# Design review of a nanobody against a Brevibacillus DUF2283 protein

The starting design was a 117-residue nanobody that sat across acidic strands and loops of a DUF2283 domain-containing protein from Brevibacillus. All structures and outcomes here were computed, and none was measured.

Target: MDIHNHAALMEILEKAYVNQQVQITYTDWEGDEQEDEVVTTFRGTLLGVSLVDNEFEEKDLALRFLEDDDEVELLMEIPADEQDLGVSEEQLVRIFGTEAELVLAK

Starting nanobody: QLQLVESGGGLVQAGGSLRLSCTASGSNYKSGWFRQGPGKEREFVASIRTKSGNTYYVDSVKGRFTISRDNAKNTLYLQMNSLKSEDTAVYYCAAKTKTRSSSETHWGKGTRVTVSS

The two are predicted to dock like this:
Amino acid sequence: MDIHNHAALMEILEKAYVNQQVQITYTDWEGDEQEDEVVTTFRGTLLGVSLVDNEFEEKDLALRFLEDDDEVELLMEIPADEQDLGVSEEQLVRIFGTEAELVLAK
Amino acid sequence: QLQLVESGGGLVQAGGSLRLSCTASGSNYKSGWFRQGPGKEREFVASIRTKSGNTYYVDSVKGRFTISRDNAKNTLYLQMNSLKSEDTAVYYCAAKTKTRSSSETHWGKGTRVTVSS
């Protein structure tokens, strides 16, 4: 199922993924000075999500996870333009950010 | 600390052109131009993503303004053509830096553009 509006994305995350243990794959295409991309993977429970506007007129998607006893935060800028925000499958959501991609898998 | 230095502002007649420059002291993943006209709030003008080069513009400047970037010089440009009196403003360079869990917007001090007649 294609996700093409912010409300639908947040509903999927809040209703289907919050309080679920997930495998996280976060791919940052900006990378650092030594690599073209940086991939972060871990397993944790999604505690909460938020979506707020930023100064460059895009949106900041913030996610909080519990990895063992530690809170881990991710922040990913996603487009304000509601057109191809992600793909939801039965056990997986893929979210397309402006400079990164996030995959949560149950 | 990321520092941004704008230049190229000035006085120009309507229909004229100006080119703004902004040199950054370090890396960023997105940069752009904002402006603040007399008695108005600061507004977005244009942005460019550092790696992809994708550009975005506010509707009022589409077709007249062109944002570009020289990555080797870490320098951002705004070519402003067909200037109108409503383009009169202080123009600010801005750049975003990020970590995995946070982002920050850095601002230049601004350069004044005045469009007369």

Numbering runs sequentially along each chain, without an antibody scheme. Binder K30, F34, S47, A94 and K96 surrounded target F56, while binder K30, R49 and K96 formed salt bridges among target E58, E77 and E99. Binder R100 paired its backbone with that of target L75. Each step mutated the best design so far, called the template.

1. R49Y replaced an arginine that bridged to target E58 and E99 and lay against T98. Predicted affinity rose, and the variant became the template. The tyrosine rested on target E30 and E99 and hydrogen-bonded to E77 and T98, while binder S52 and N54 gained bonds to target E99. This network apparently outweighed the lost charge pairing.

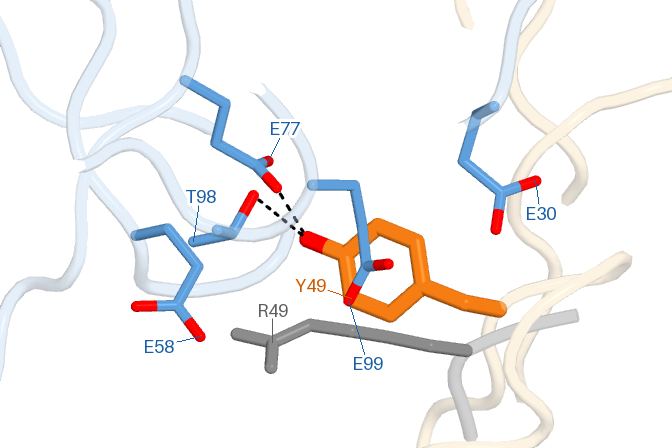
R49Y near target E30, E58, E77, T98 and E99, with the old side chain gray, the new one orange and target residues blue. The close-ups each come from a single predicted structure, whose polar contacts are dashed; the description keeps to bonds found in a majority of the models.

2. S47W, T50N and A94L changed two small residues touching target F56 and a threonine grazing E30. Compared with the template, they produced far looser predicted binding. No reliable placement emerged, possibly because the larger side chains crowded target F56.

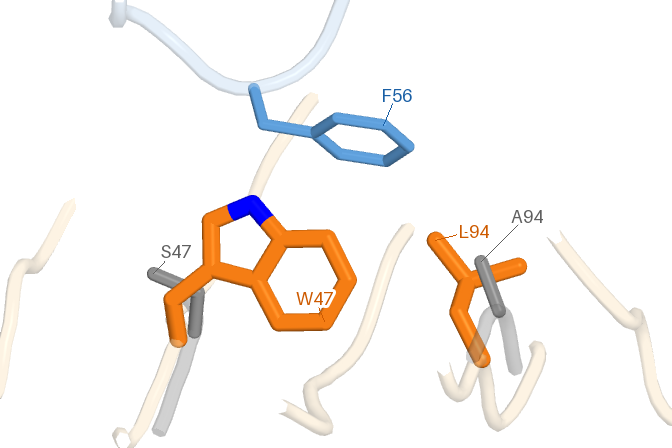
S47W and A94L beside target F56.

3. S47R and K96W replaced two residues against target F56, the lysine also pairing with E77. Per the model, recognition of the target was greatly impaired. The binding geometry was uncertain, but added bulk and loss of the charge facing target E77 were plausible causes.

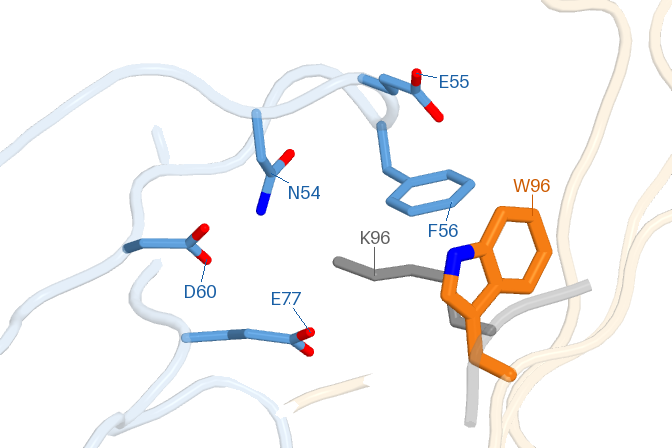
K96W near target E55, F56, D60 and E77.

4. Y29R, S101H and T105K altered contacts with target E30, E73 and E55, respectively. The complex was predicted to hold together far less tightly than the template's. No dependable structure explained why, but adding positive charge did not guarantee a gain on this acidic surface.

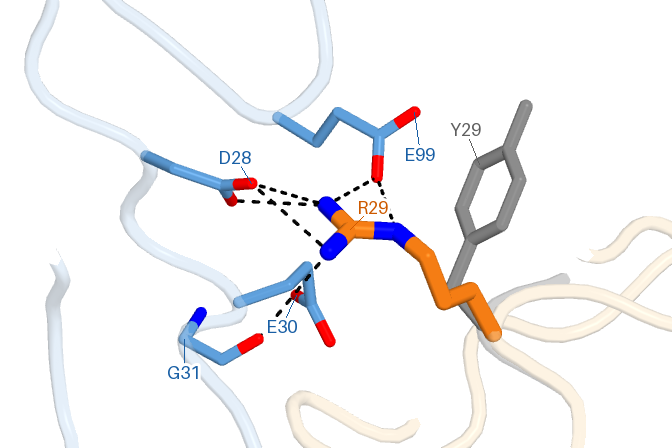
Y29R near target D28, E30, G31 and E99.

5. T50W, K96R and R100F changed a threonine skimming target E30, the lysine at F56 and E77, and an arginine on T40 and L74. The variant was a stronger predicted binder and became the template. Binder R96 added a salt bridge to target D60, while W50 stayed peripheral. Binder F100 kept the backbone pairing and extended its packing to target Y26, V72 and E73. Arginine's reach and the ring's fit to a largely nonpolar patch may both have helped.

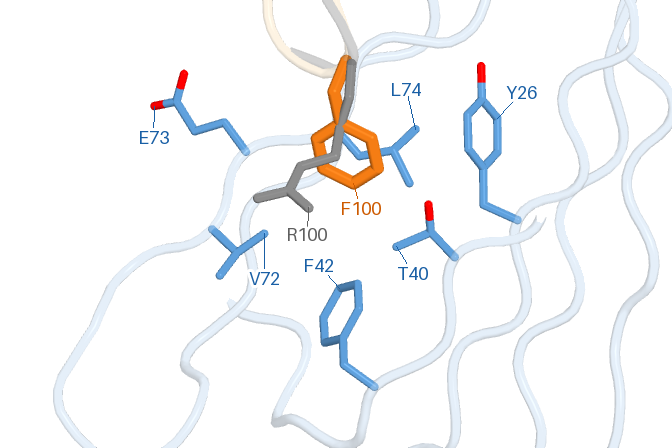
R100F among target Y26, T40, V72, E73 and L74.

6. Y49F and S52D removed hydroxyls that bonded to target E77 and T98, and to E99, respectively. Predicted affinity fell sharply. Binder F49 still packed but made no hydrogen bonds, and D52 put a negative charge near target E30. Lost bonds, repulsion or both could have been responsible.

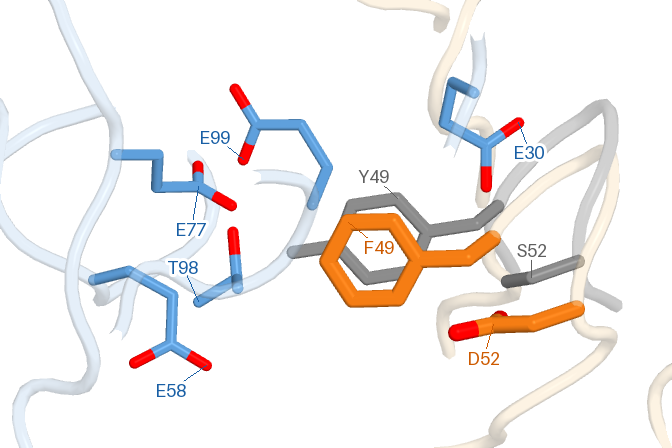
Y49F and S52D near target E30, E77, T98 and E99.

7. A94M alone enlarged an alanine touching target F56. It produced far looser computed binding than the template. The methionine reached target E55 as well as F56, but hydrogen bonds from binder T105 to target E55 and binder S52 to target E99 disappeared. The site probably had little room for extra bulk.

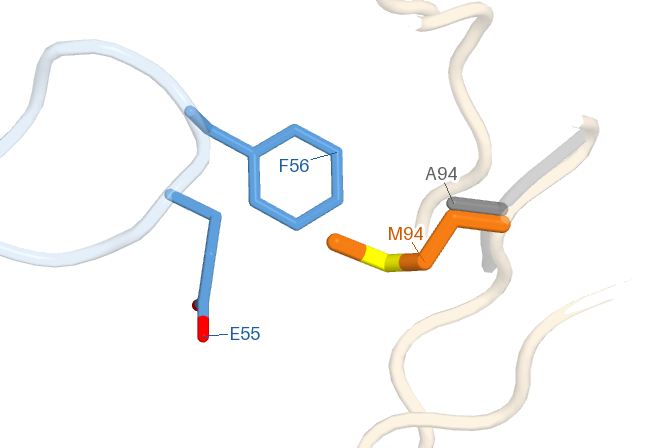
A94M beside target E55 and F56.

8. W50T, R96N and T105H replaced a tryptophan brushing target E30 and E33, the arginine bridging D60 and E77, and a threonine bonded to E55. Modelled recognition suffered badly, and the binder found no convincing position. A short, neutral asparagine could not supply those salt bridges, which may have contributed.

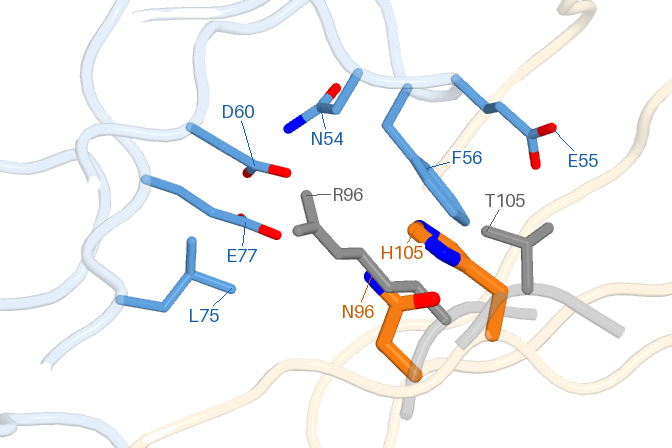
R96N and T105H near target E55, F56, D60 and E77.

9. Y29H, Y56N and K98F changed a tyrosine contacting target E30 and T98, another grazing E58, and a lysine bonded to Y26 and the L75 backbone. The predicted complex was much less tight. Binder H29 bonded to the backbone of target G31, and binder F98 lay on target E77 and E99. Trading the lysine's hydrogen bonds for a nonpolar ring among acids was a likely cost.

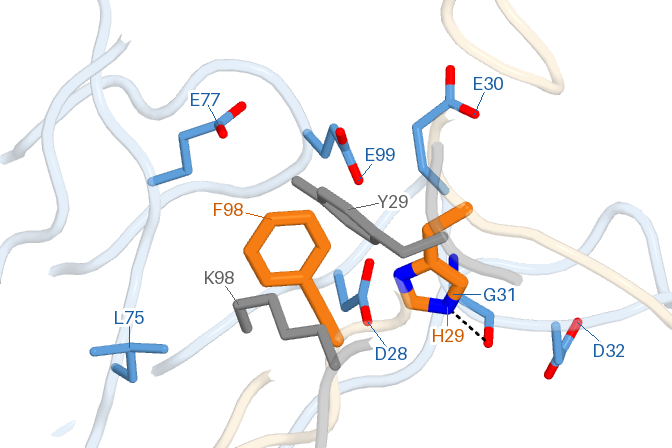
Y29H and K98F near target G31, L75, E77 and E99.

10. Y29H and S103A replaced that same tyrosine at target E30 and T98 and a serine at the edge of D60 and L75. This variant was a stronger predicted binder and became the template. Binder H29 stayed on target E30 and hydrogen-bonded to E77, while binder K30 and Y49 gained polar contacts with target E58. The smaller ring may have let this network settle, though a contribution from the peripheral binder A103 could not be excluded.

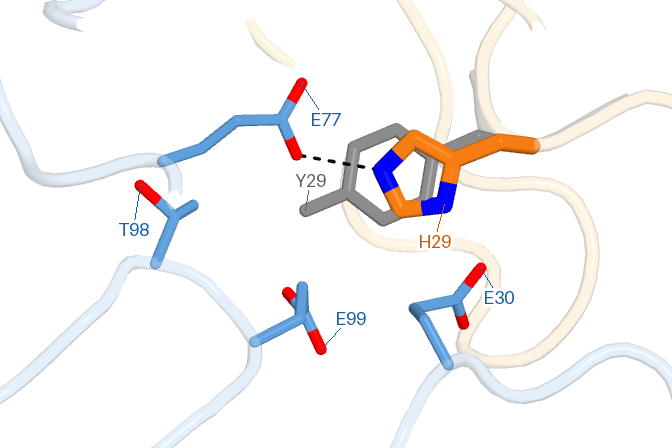
Y29H near target E30, E77, T98 and E99.

11. K51R and T105R replaced a lysine bonded to the target backbone at W29 and E35 and the threonine bonded to E55. Predicted affinity dropped steeply. Binder R51 shifted to the backbone of target E30 and D32, and binder R105 touched target E55 without bonding. Binder K30 also lost its bridge to target E77, suggesting that the arginines disturbed well-fitted polar contacts.

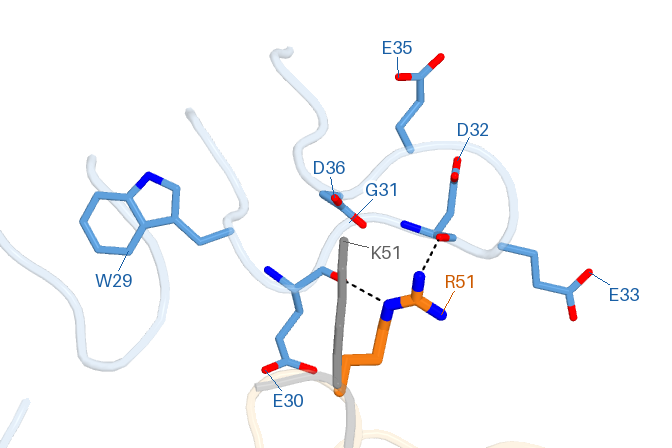
K51R near target W29, E30, D32 and E35.

12. H29Y and R96K reverted the histidine bonded to target E77 and the arginine now bridging E55, D60 and E77. Together they produced far looser predicted binding. Binder Y29 made only glancing contact, and K96 kept just target F56 and E77. Lysine probably could not span the acidic cluster as arginine's broad tip had.

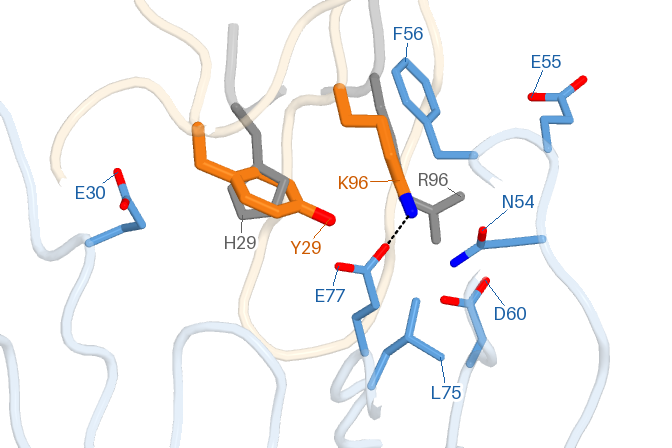
R96K and H29Y near target E30, E55, F56, D60 and E77.

13. G32Y, F100Q and S102M changed a glycine close to target F56, the ring on Y26 and L74, and a serine skimming L75. Per the model, recognition was severely impaired. With no trustworthy structure, crowding at target F56 and lost aromatic packing remained conjectures.

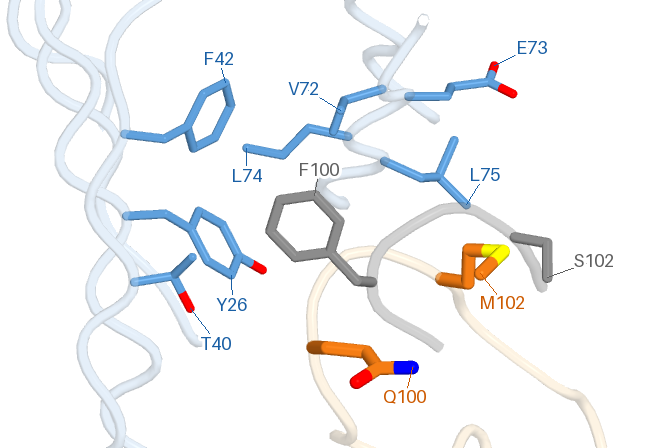
F100Q and S102M near target Y26, T40, L74 and L75.

14. H29N, K51W and K98H replaced residues hydrogen-bonded to target E77, the W29 and E35 backbone, and the L75 backbone, respectively. The complex was predicted to be far less tight. Binder W51 lay along target E30, D32 and E33, but binder N29 hardly reached the target and H98 made no lasting contact. The new packing apparently did not repay the lost bonds.

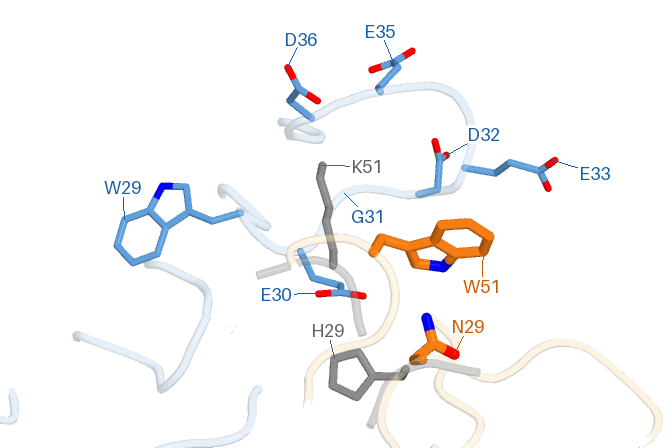
K51W and H29N near target W29, E30, D32, E33 and E35.

15. Y56T, R96W and F100W changed a tyrosine bordering target E58, T98 and E99, the arginine in the acidic cluster, and the ring on Y26 and L74. The variant was a much weaker predicted binder and could not be placed reliably. Losing binder R96's charge was a likely cause, so the effect of F100W itself stayed unknown.

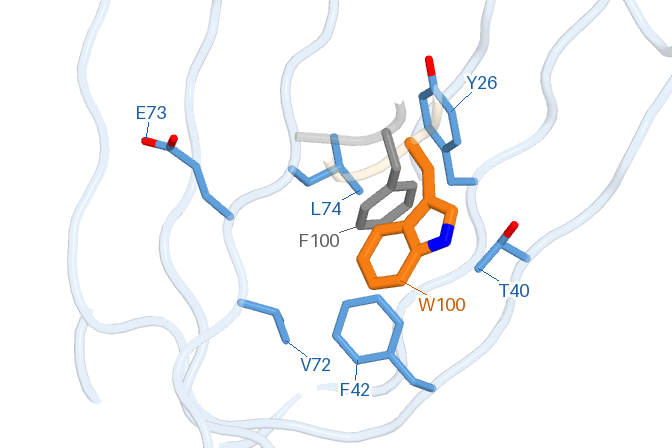
F100W among target Y26, T40, F42 and L74.

16. N28S, S31M and W50T changed a residue without stable target contact and two that brushed target F56 and E30. Predicted affinity went down. The replacements were equally peripheral, so their own contacts did not explain the decline. Elsewhere, binder K51 lost its bond to target W29, and binder R96 its packing against target E77.

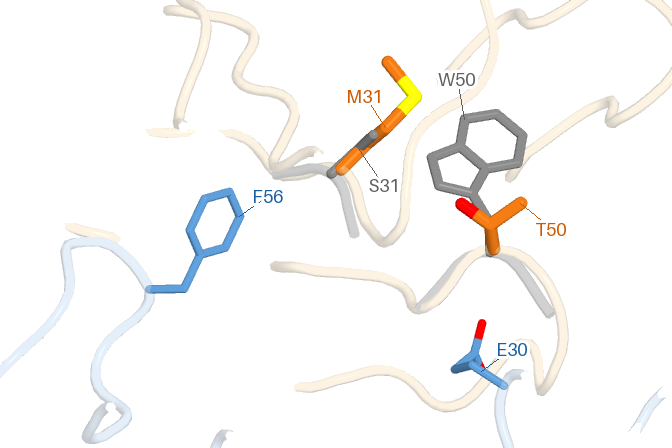
S31M and W50T near target E30 and F56.

17. H29Y and F100R reverted the histidine at target E30 and E77 and the ring on Y26, T40, E73 and L74. They produced far looser computed binding than the template. Binder Y29 still bonded to target E77, and binder R100 kept the backbone pairing but packed only against target T40. Reduced coverage of that patch probably contributed.

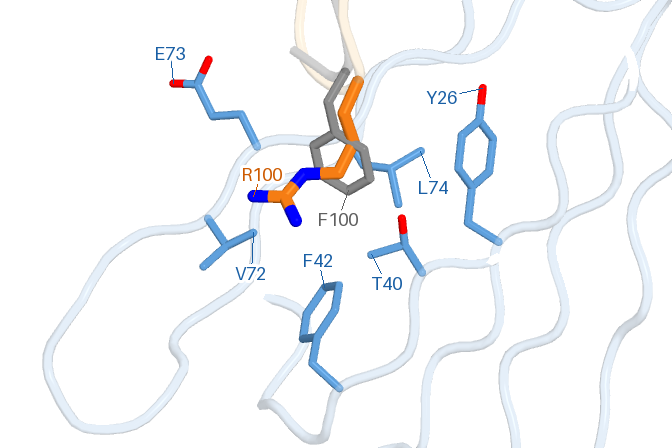
F100R near target Y26, T40, E73 and L74.

18. K30I, A94V and R96N changed three residues around target F56, two of which supplied salt bridges to E55, E58, D60 and E77. Modelled recognition deteriorated greatly, leaving no credible binding arrangement. Removing both positive charges was the likeliest explanation, though valine may also have crowded the site.

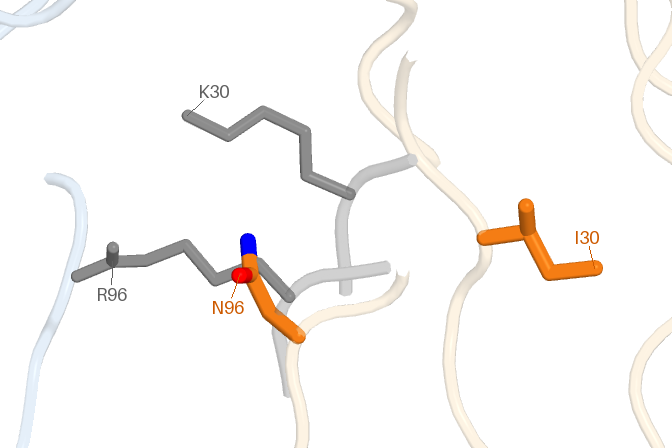
R96N and K30I, with the old binder laid onto the new pose.

19. Y49R and F100R reverted the tyrosine bonded to target E58 and E77 and the ring on the Y26 and L74 patch. The complex was predicted to bind far less tightly. Yet binder R49 bridged to target E58, E77 and E99, and binder R100 retained most of the packing. The contacts explained little, although burying charges carries a desolvation cost that salt bridges may not recover.

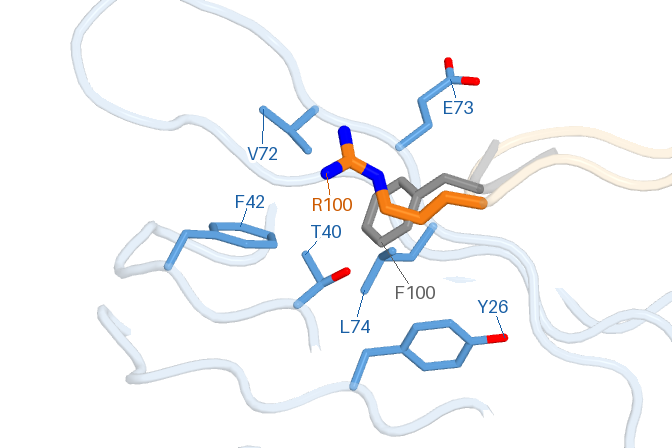
F100R among target Y26, T40, V72, E73 and L74.

The best design was the template from step 10, carrying Y29H, R49Y, T50W, K96R, R100F and S103A. Its predicted binding was far better than the start's, and its interface was modelled with confidence.

Final nanobody: QLQLVESGGGLVQAGGSLRLSCTASGSNHKSGWFRQGPGKEREFVASIYWKSGNTYYVDSVKGRFTISRDNAKNTLYLQMNSLKSEDTAVYYCAARTKTFSSAETHWGKGTRVTVSS

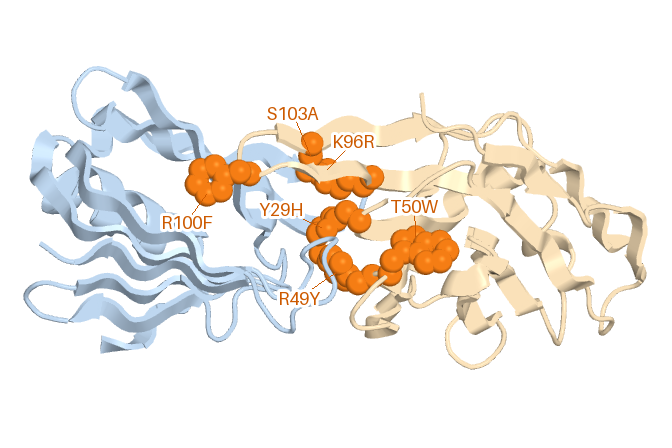
The whole final complex, with the target pale blue, the binder pale orange and side chains that differ from the start as orange spheres.

The predictions favored precisely placed positive charge, with binder K30 and R96 flanking target F56 and pairing with the surrounding acids. They favored hydrogen-bonding rings at binder H29 and Y49, facing target E77, and phenylalanine at binder position 100, covering target Y26, T40 and L74 while pairing backbones with L75. Lysines at binder 51 and 98 suited the target backbone, and small hydroxyl side chains at binder 52 and 105 suited its glutamates. Only R49Y and A94M were tested alone, so the other preferences were inferred from combinations. The predictions argued against bulk at binder 94 and probably 47, an acid at 52, loss of charge at 30 or 96, and adding arginines simply because the target is acidic.